The binder covers a mostly helical face of a Staphylococcus MerR family transcriptional regulator, running from the target's N-terminal loop across exposed hydrophobic side chains bordered by charged ones. The binder is a two-helix miniprotein of 69 residues. All structures and binding outcomes here are computed, not measured.

Target sequence: MAYTFTLKDIIEITGVTKRTLHYYDEIGLLVPDKNDKNYRVYKQQDLEKLQKILILKSFDFDIAKIKQYISYDNEQLRKLLSEQISKLDKKISDLQLIRRSVLLRS

Starting binder: QESEEEKEKQIEEFANFFYKFLALIVESFMKKKKKKDDEEAIELLKDLTELFEANLLRFARVIEKKQQQ

Computed backbone of the complex, before any changes:
Amino acid sequence: MAYTFTLKDIIEITGVTKRTLHYYDEIGLLVPDKNDKNYRVYKQQDLEKLQKILILKSFDFDIAKIKQYISYDNEQLRKLLSEQISKLDKKISDLQLIRRSVLLRS
Amino acid sequence: QESEEEKEKQIEEFANFFYKFLALIVESFMKKKKKKDDEEAIELLKDLTELFEANLLRFARVIEKKQQQ
């Protein structure tokens, strides 16, 4: 019998807020089952999915992209992550150029 | 005894999930072999590993509480 988790358990484990978990449920990104008292019940697969969501957020994917990508296999994700890393490198380079321009005008 | 075996299985499965996903991230960075990118990748992986280890410990603690109920 695998243990399941309440919303409070998920907050304790991950530090994600109650509002964020409600939002993920509302938009269909992370939808837990509900018990006979209509309380959210998270399975281990839900927690694994939440961890994947949080990691993808750290790579600056927006929620719409994360919702699309959460079901992708590892080879598809590897390609997408490689492309996202390239985009972040370009953004950093562009921002450094802008910062340099601003500093020269001061 | 049976609940102890299930606890250990759940904790192992959660740890395996994270390390598999971490390996995927490492492979993604290895495709871009710039010296500077490698340093940023190492720091990100360190931060993710530390976060995961904290979450794994909290996961194990929550499972322990449920087993005692």

Residues belong to the binder unless marked as the target's.

## Candidate 1: L24T and S28A

On helix 1, L24 rests against target N74, L77, R78 and L81, while S28 hydrogen-bonds to the backbone of target R78. The pair is predicted to strengthen binding and becomes the running best. T24 keeps only target R78, and A28 fits against target R78, L81 and S82. Smaller side chains may let the helices sit closer.

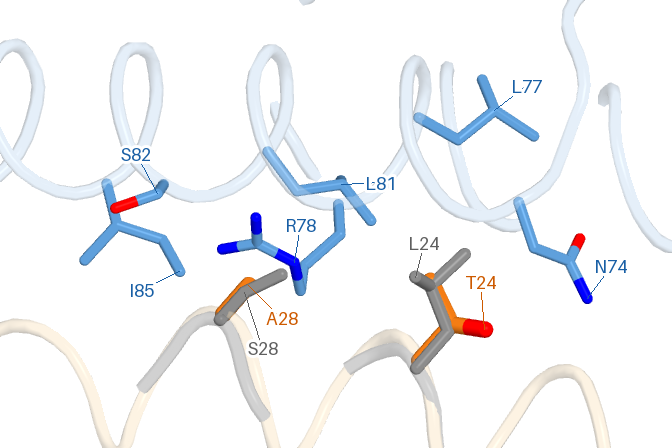
L24T and S28A beside target R78, L81 and S82, with old side chains gray, new ones orange and target residues blue. Only one of the repeated predictions is pictured each time, with dashes for its possible hydrogen bonds; only those that persist from model to model count as bonds in the text.

## Candidate 2: E13R and Q67A

E13 grazes target Q44 and E48; Q67, ending helix 2, grazes target Y3. Predicted affinity improves, and both changes are kept. R13 forms a salt bridge with target E48, so replacing a like charge with an opposite one is the likeliest explanation.

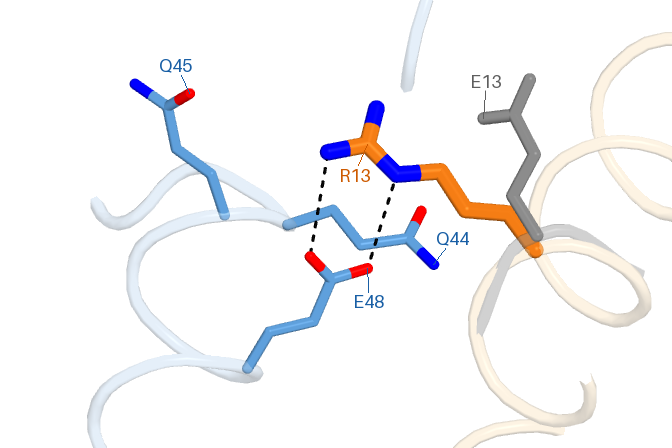
E13R near target Q44, Q45 and E48.

## Candidate 3: F17I, L51M and F52L

F17 touches target E48 and Q51, F52 touches target I55, and L51 has no stable partner. The variant's computed affinity decreases. I17 loses target Q51, although L52 picks it up, and Q10 loses hydrogen bonds farther away. The helices may have shifted.

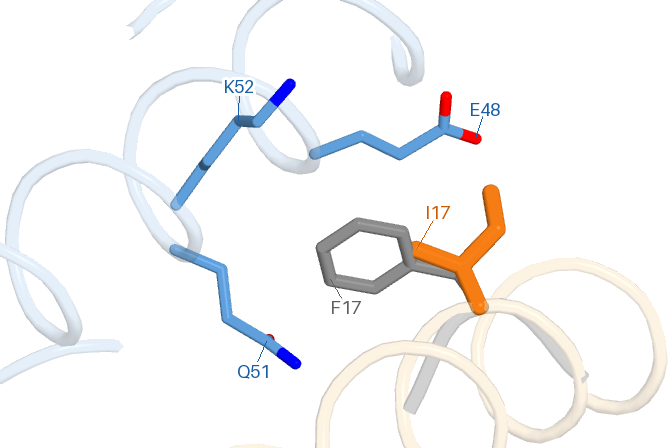
F17I near target E48, Q51 and K52.

## Candidate 4: F21Y and K65E

F21 lies against target K52 and I55, and K65 pairs with target E12. The model says the interface weakens. Y21 adds target L77, but E65 puts one acid beside another. That repulsion, or a hydroxyl in greasy surroundings, could be responsible.

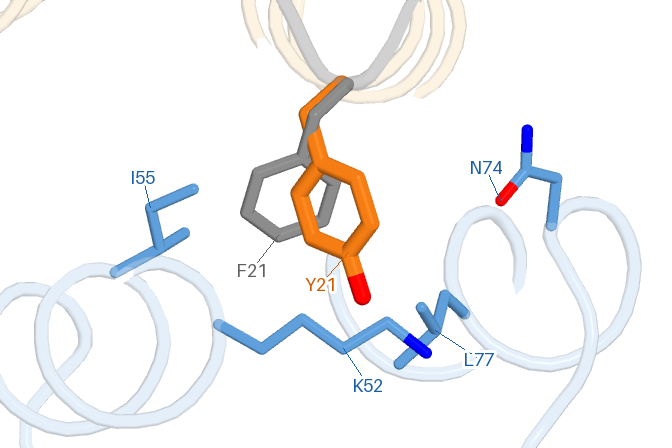
F21Y among target K52, I55 and L77.

## Candidate 5: F17E and E27S

F17 contacts target E48 and Q51, and E27 leans on target R78. This variant is expected to bind about as strongly, so the running best stands. S27 still reaches target R78, while E17 sits beside the like-charged target E48. The contacts do not explain why that is tolerated.

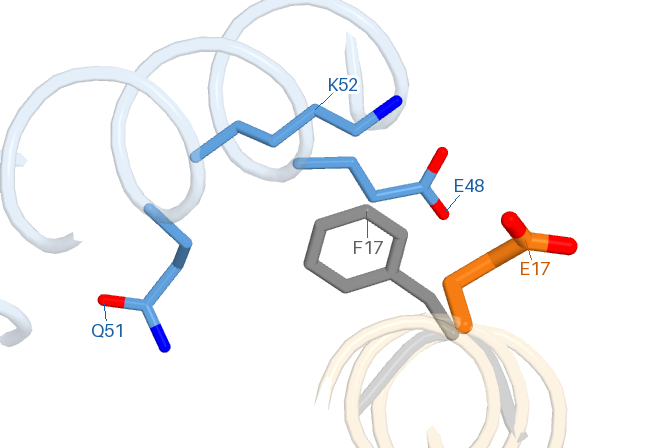
F17E near target E48, Q51 and K52.

## Candidate 6: F29V and R61E

F29 covers target F59 and I85; R61 has no lasting contact. The prediction shows little difference, and neither change is kept. V29 retains only target I85 and E61 stays unengaged, suggesting that the ring at 29 is dispensable.

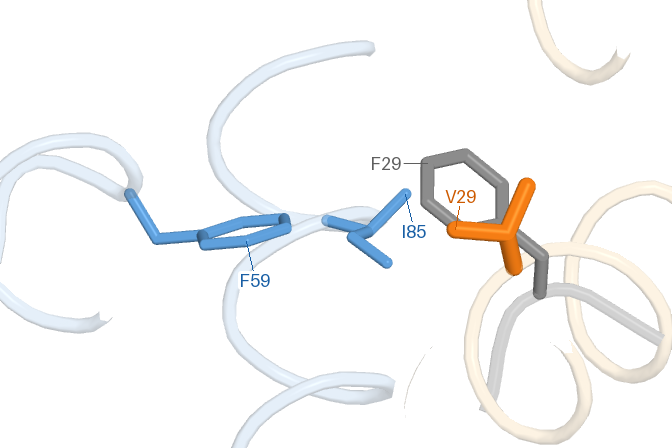
F29V beside target F59 and I85.

## Candidate 7: F17I, K33L and E40Q

F17 meets target E48 and Q51, K33 forms a salt bridge with target D89, and E40 is unengaged. Predicted binding weakens greatly. I17 loses target Q51, L33 loses its partner, and Q40 only brushes target I92. The broken charge pair may contribute, as may lost contacts with the target's N-terminus.

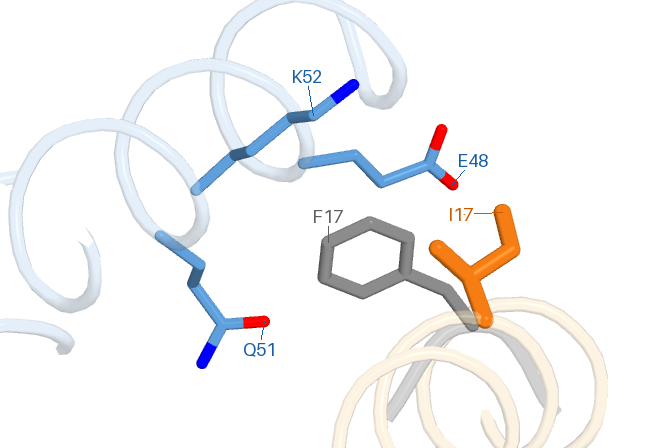
F17I facing target E48, Q51 and K52.

## Candidate 8: Q10M and I25V

Q10 hydrogen-bonds to target Q44 and the backbone of target Y3; I25 touches target F59. Computed affinity declines from the running best. M10 gives up its side-chain hydrogen bonds but reaches target F5, and V25 keeps its partner. Either change could be the cause.

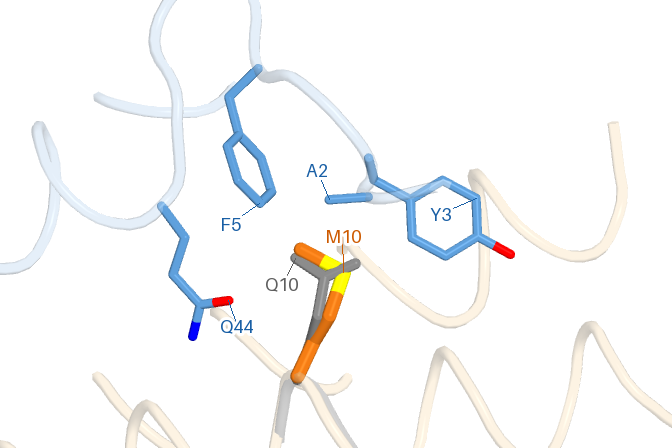
Q10M among target Y3, F5 and Q44.

## Candidate 9: F21Y and F52I

F21 and F52 approach target I55 from opposite binder helices, with F21 also touching target K52. Modelled affinity decreases sharply. Y21 again adds target L77, but I52 loses contact altogether. Uncovering part of target I55 plausibly compounds any cost of the tyrosine.

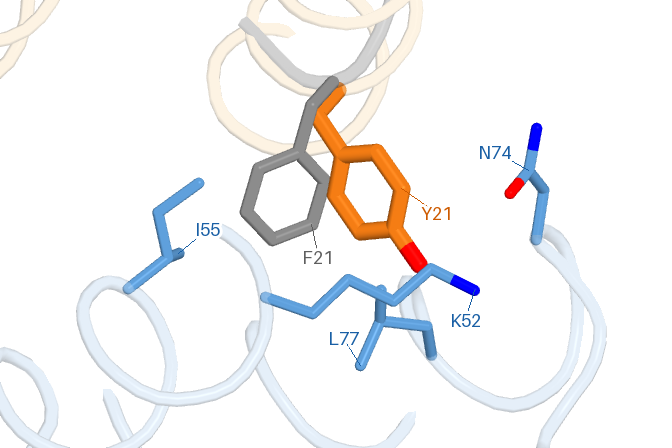
F21Y beside target K52, I55 and L77.

## Candidate 10: I25L and K66H

I25 touches target F59. K66 lies across target Y3 and F5, bonds to the target T4 backbone and pairs with target D9. The model says the interface becomes much weaker. L25 adds target I55 and L81, while H66 keeps only target Y3 and a hydrogen bond to target D9. Histidine probably lacks lysine's reach and charge, though L25 may also hurt.

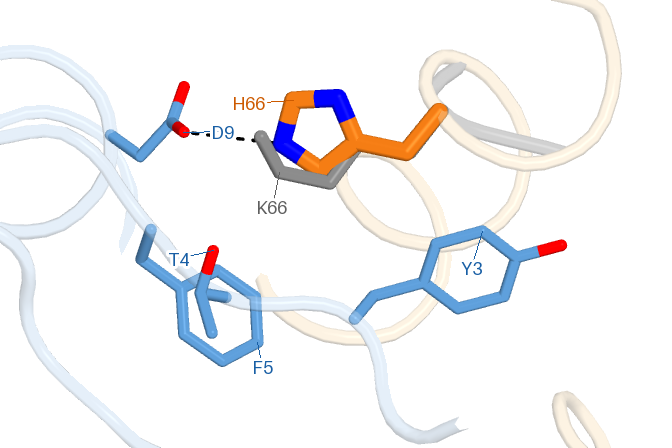
K66H near target Y3, T4, F5 and D9.

## Candidate 11: I25L and A67I

I25 sits on target F59, and A67 skims target Y3. This variant probably binds far less strongly, going by the prediction. L25 adds target L81 and I67 still only skims, but E6 and Q10 lose N-terminal target contacts. Leucine at 25, shared with candidate 10, may displace helix 1.

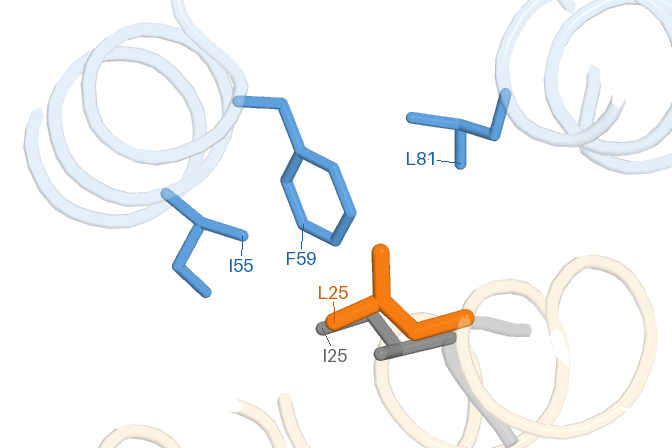
I25L among target I55, F59 and L81.

## Candidate 12: R13L and A28K

R13 pairs with target E48, and A28 nestles against target R78 and L81. The computed result is a large loss. No reliable bound arrangement emerges, so new contacts cannot be read. Plausibly, leucine forfeits the salt bridge while lysine crowds a tight spot beside a positive charge.

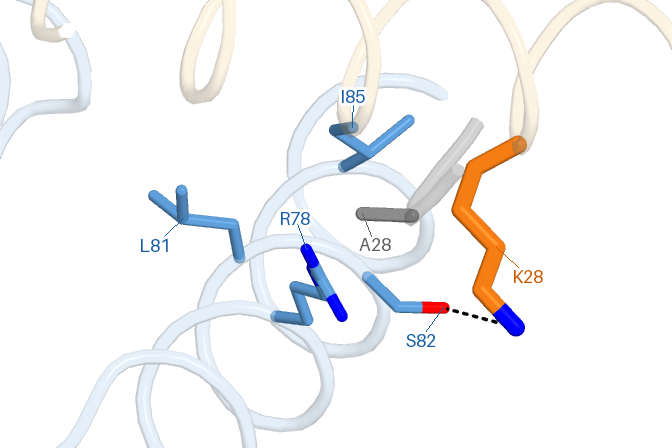
A28K near target R78, L81 and S82.

## Candidate 13: L44F and N55R

On helix 2, L44 has no steady partner in the running best, and N55 hydrogen-bonds to target Q51. Predicted binding strengthens, and both changes carry forward. F44 reaches target F59, while R55 keeps the bond and adds one to the target T14 backbone. Both larger side chains seem to span gaps.

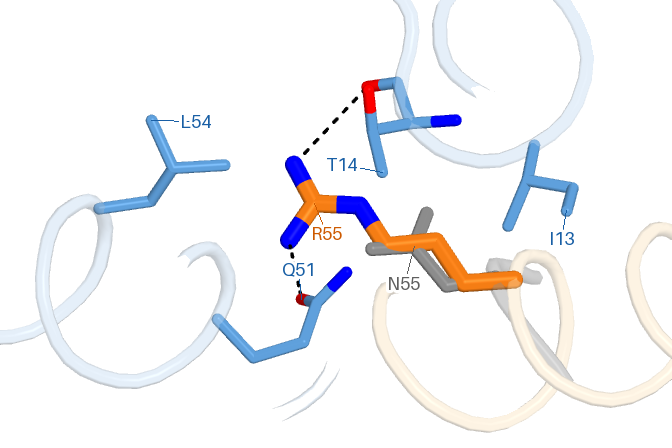
N55R near target T14 and Q51.

## Candidate 14: F21L, K31E and K32N

F21 contacts target K52 and I55, K31 sits beside the like-charged target R78, and K32 touches target S86. Computed affinity improves, giving a new running best. E31 forms a salt bridge with target R78, N32 bonds to the target S82 backbone, and L21 makes only glancing contact. The polar gains probably outweigh any lost packing.

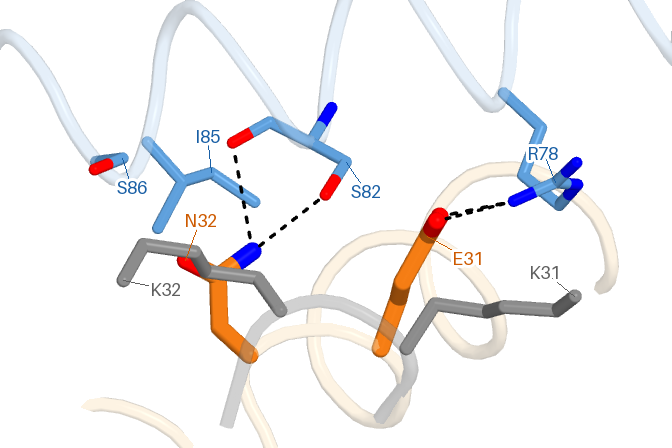
K31E and K32N near target R78, S82 and I85.

## Candidate 15: E6R and K65R

E6 lies along target M1, A2 and Y3, and K65 pairs with target E12. Predicted affinity is roughly maintained, and the running best stays. R6 bonds to the target M1 backbone, and R65 pairs with both target D9 and E12. These peripheral bonds may be too exposed to add much.

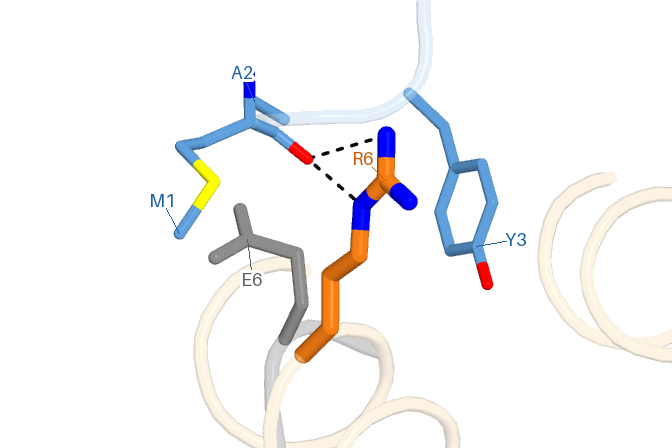
E6R along target M1, A2 and Y3.

## Candidate 16: F17Y, T24E and V62N

F17 touches target E48, Q51 and K52; T24 touches target N74, L77 and R78; V62 fits among target F5, D9, E12 and I13. The model says the interface weakens. Y17 bonds to the target E48 backbone, E24 pairs with target R78, and N62 bonds to target D9. Each sheds packing, which the polar bonds apparently fail to repay.

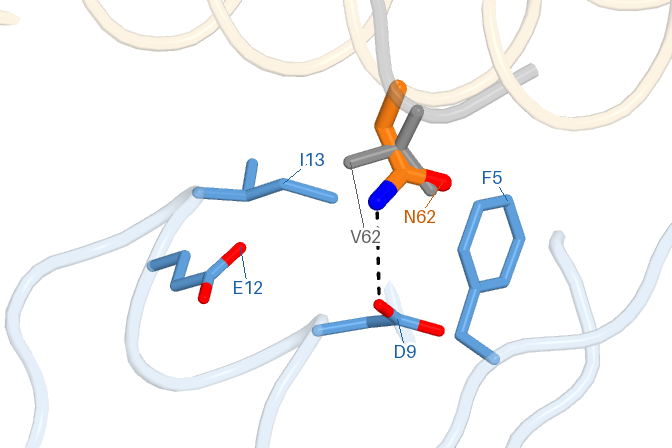
V62N among target F5, D9, E12 and I13.

## Candidate 17: Q10F, F17I and K66R

Q10 and K66 both bond to the target's N-terminal backbone, while F17 spans target E48, Q51 and K52. The variant is expected to bind less strongly. F10 lies along the loop without that bond, I17 keeps only target E48, and R66 retains its salt bridge but loses target T4 and F5. These losses may add up.

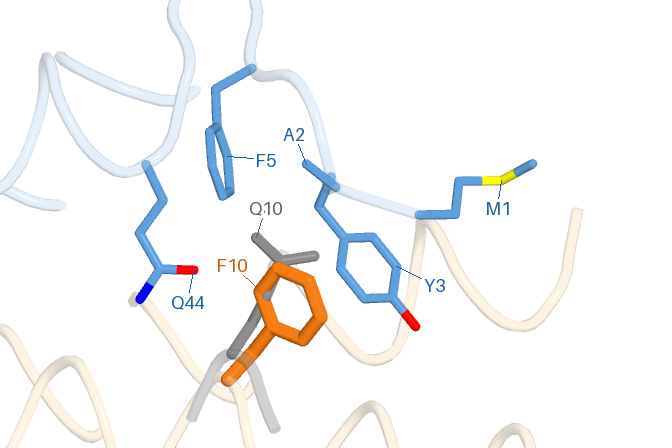
Q10F near target M1, A2, Y3 and Q44.

## Candidate 18: S3K and Q10T

S3 brushes target Y3, and Q10 bonds to target Y3 and Q44. The prediction shows no real difference, so neither change is kept. K3 remains peripheral, T10 only touches target Y3, and R13 loses its salt bridge. The contacts leave this tolerance unexplained, but Q10's bonds appear not to be essential.

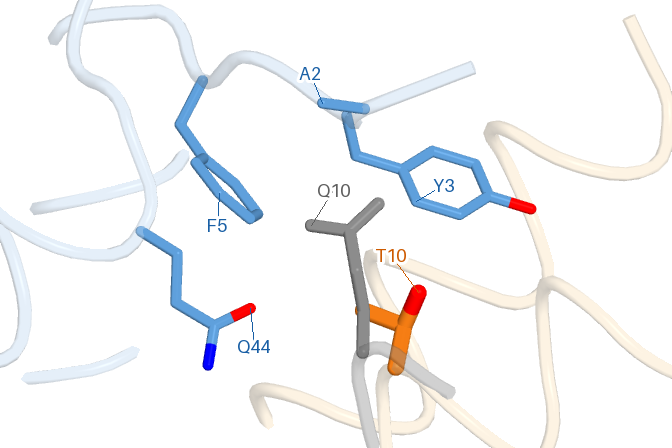
Q10T near target Y3 and Q44.

## What this target wants

The best design overall is candidate 14, predicted to bind far better than the start, with a confidently modelled interface. It carries E13R, F21L, L24T, S28A, K31E, K32N, L44F, N55R and Q67A.

Final binder: QESEEEKEKQIERFANFFYKLLATIVEAFMENKKKKDDEEAIEFLKDLTELFEARLLRFARVIEKKAQQ

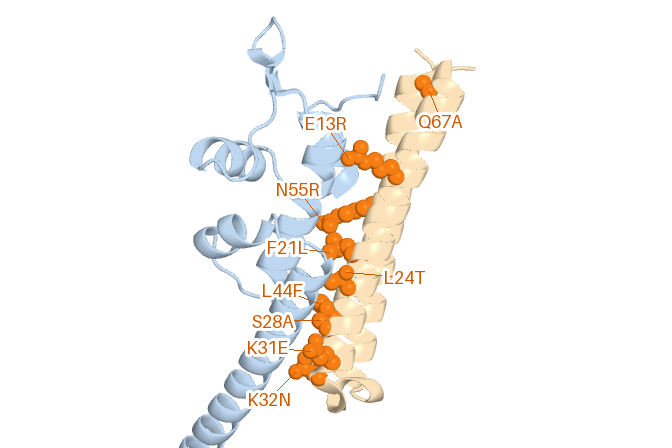
The whole final complex, with the target pale blue, the binder pale orange and changed side chains as orange spheres.

The predictions favor a hydrophobic center: I25, L48 and F52 on target I55, F44 on target F59, and the binder's F59, V62 and I63 around target F5. They favor small residues at 24 and 28, against the helix bearing target R78.

Around that center, they favor complementary charges: R13 for target E48, E31 for target R78, and K65 and K66 for target E12 and D9. R55 and N32 supply hydrogen bonds to the target backbone.

Designs with tyrosine at 21, isoleucine at 17, bulky hydrophobics at 10, lysine at 28, or replacements for I25, F52, V62 or K66 all fare worse in the predictions. Every change came with others, so these are patterns to avoid rather than isolated effects.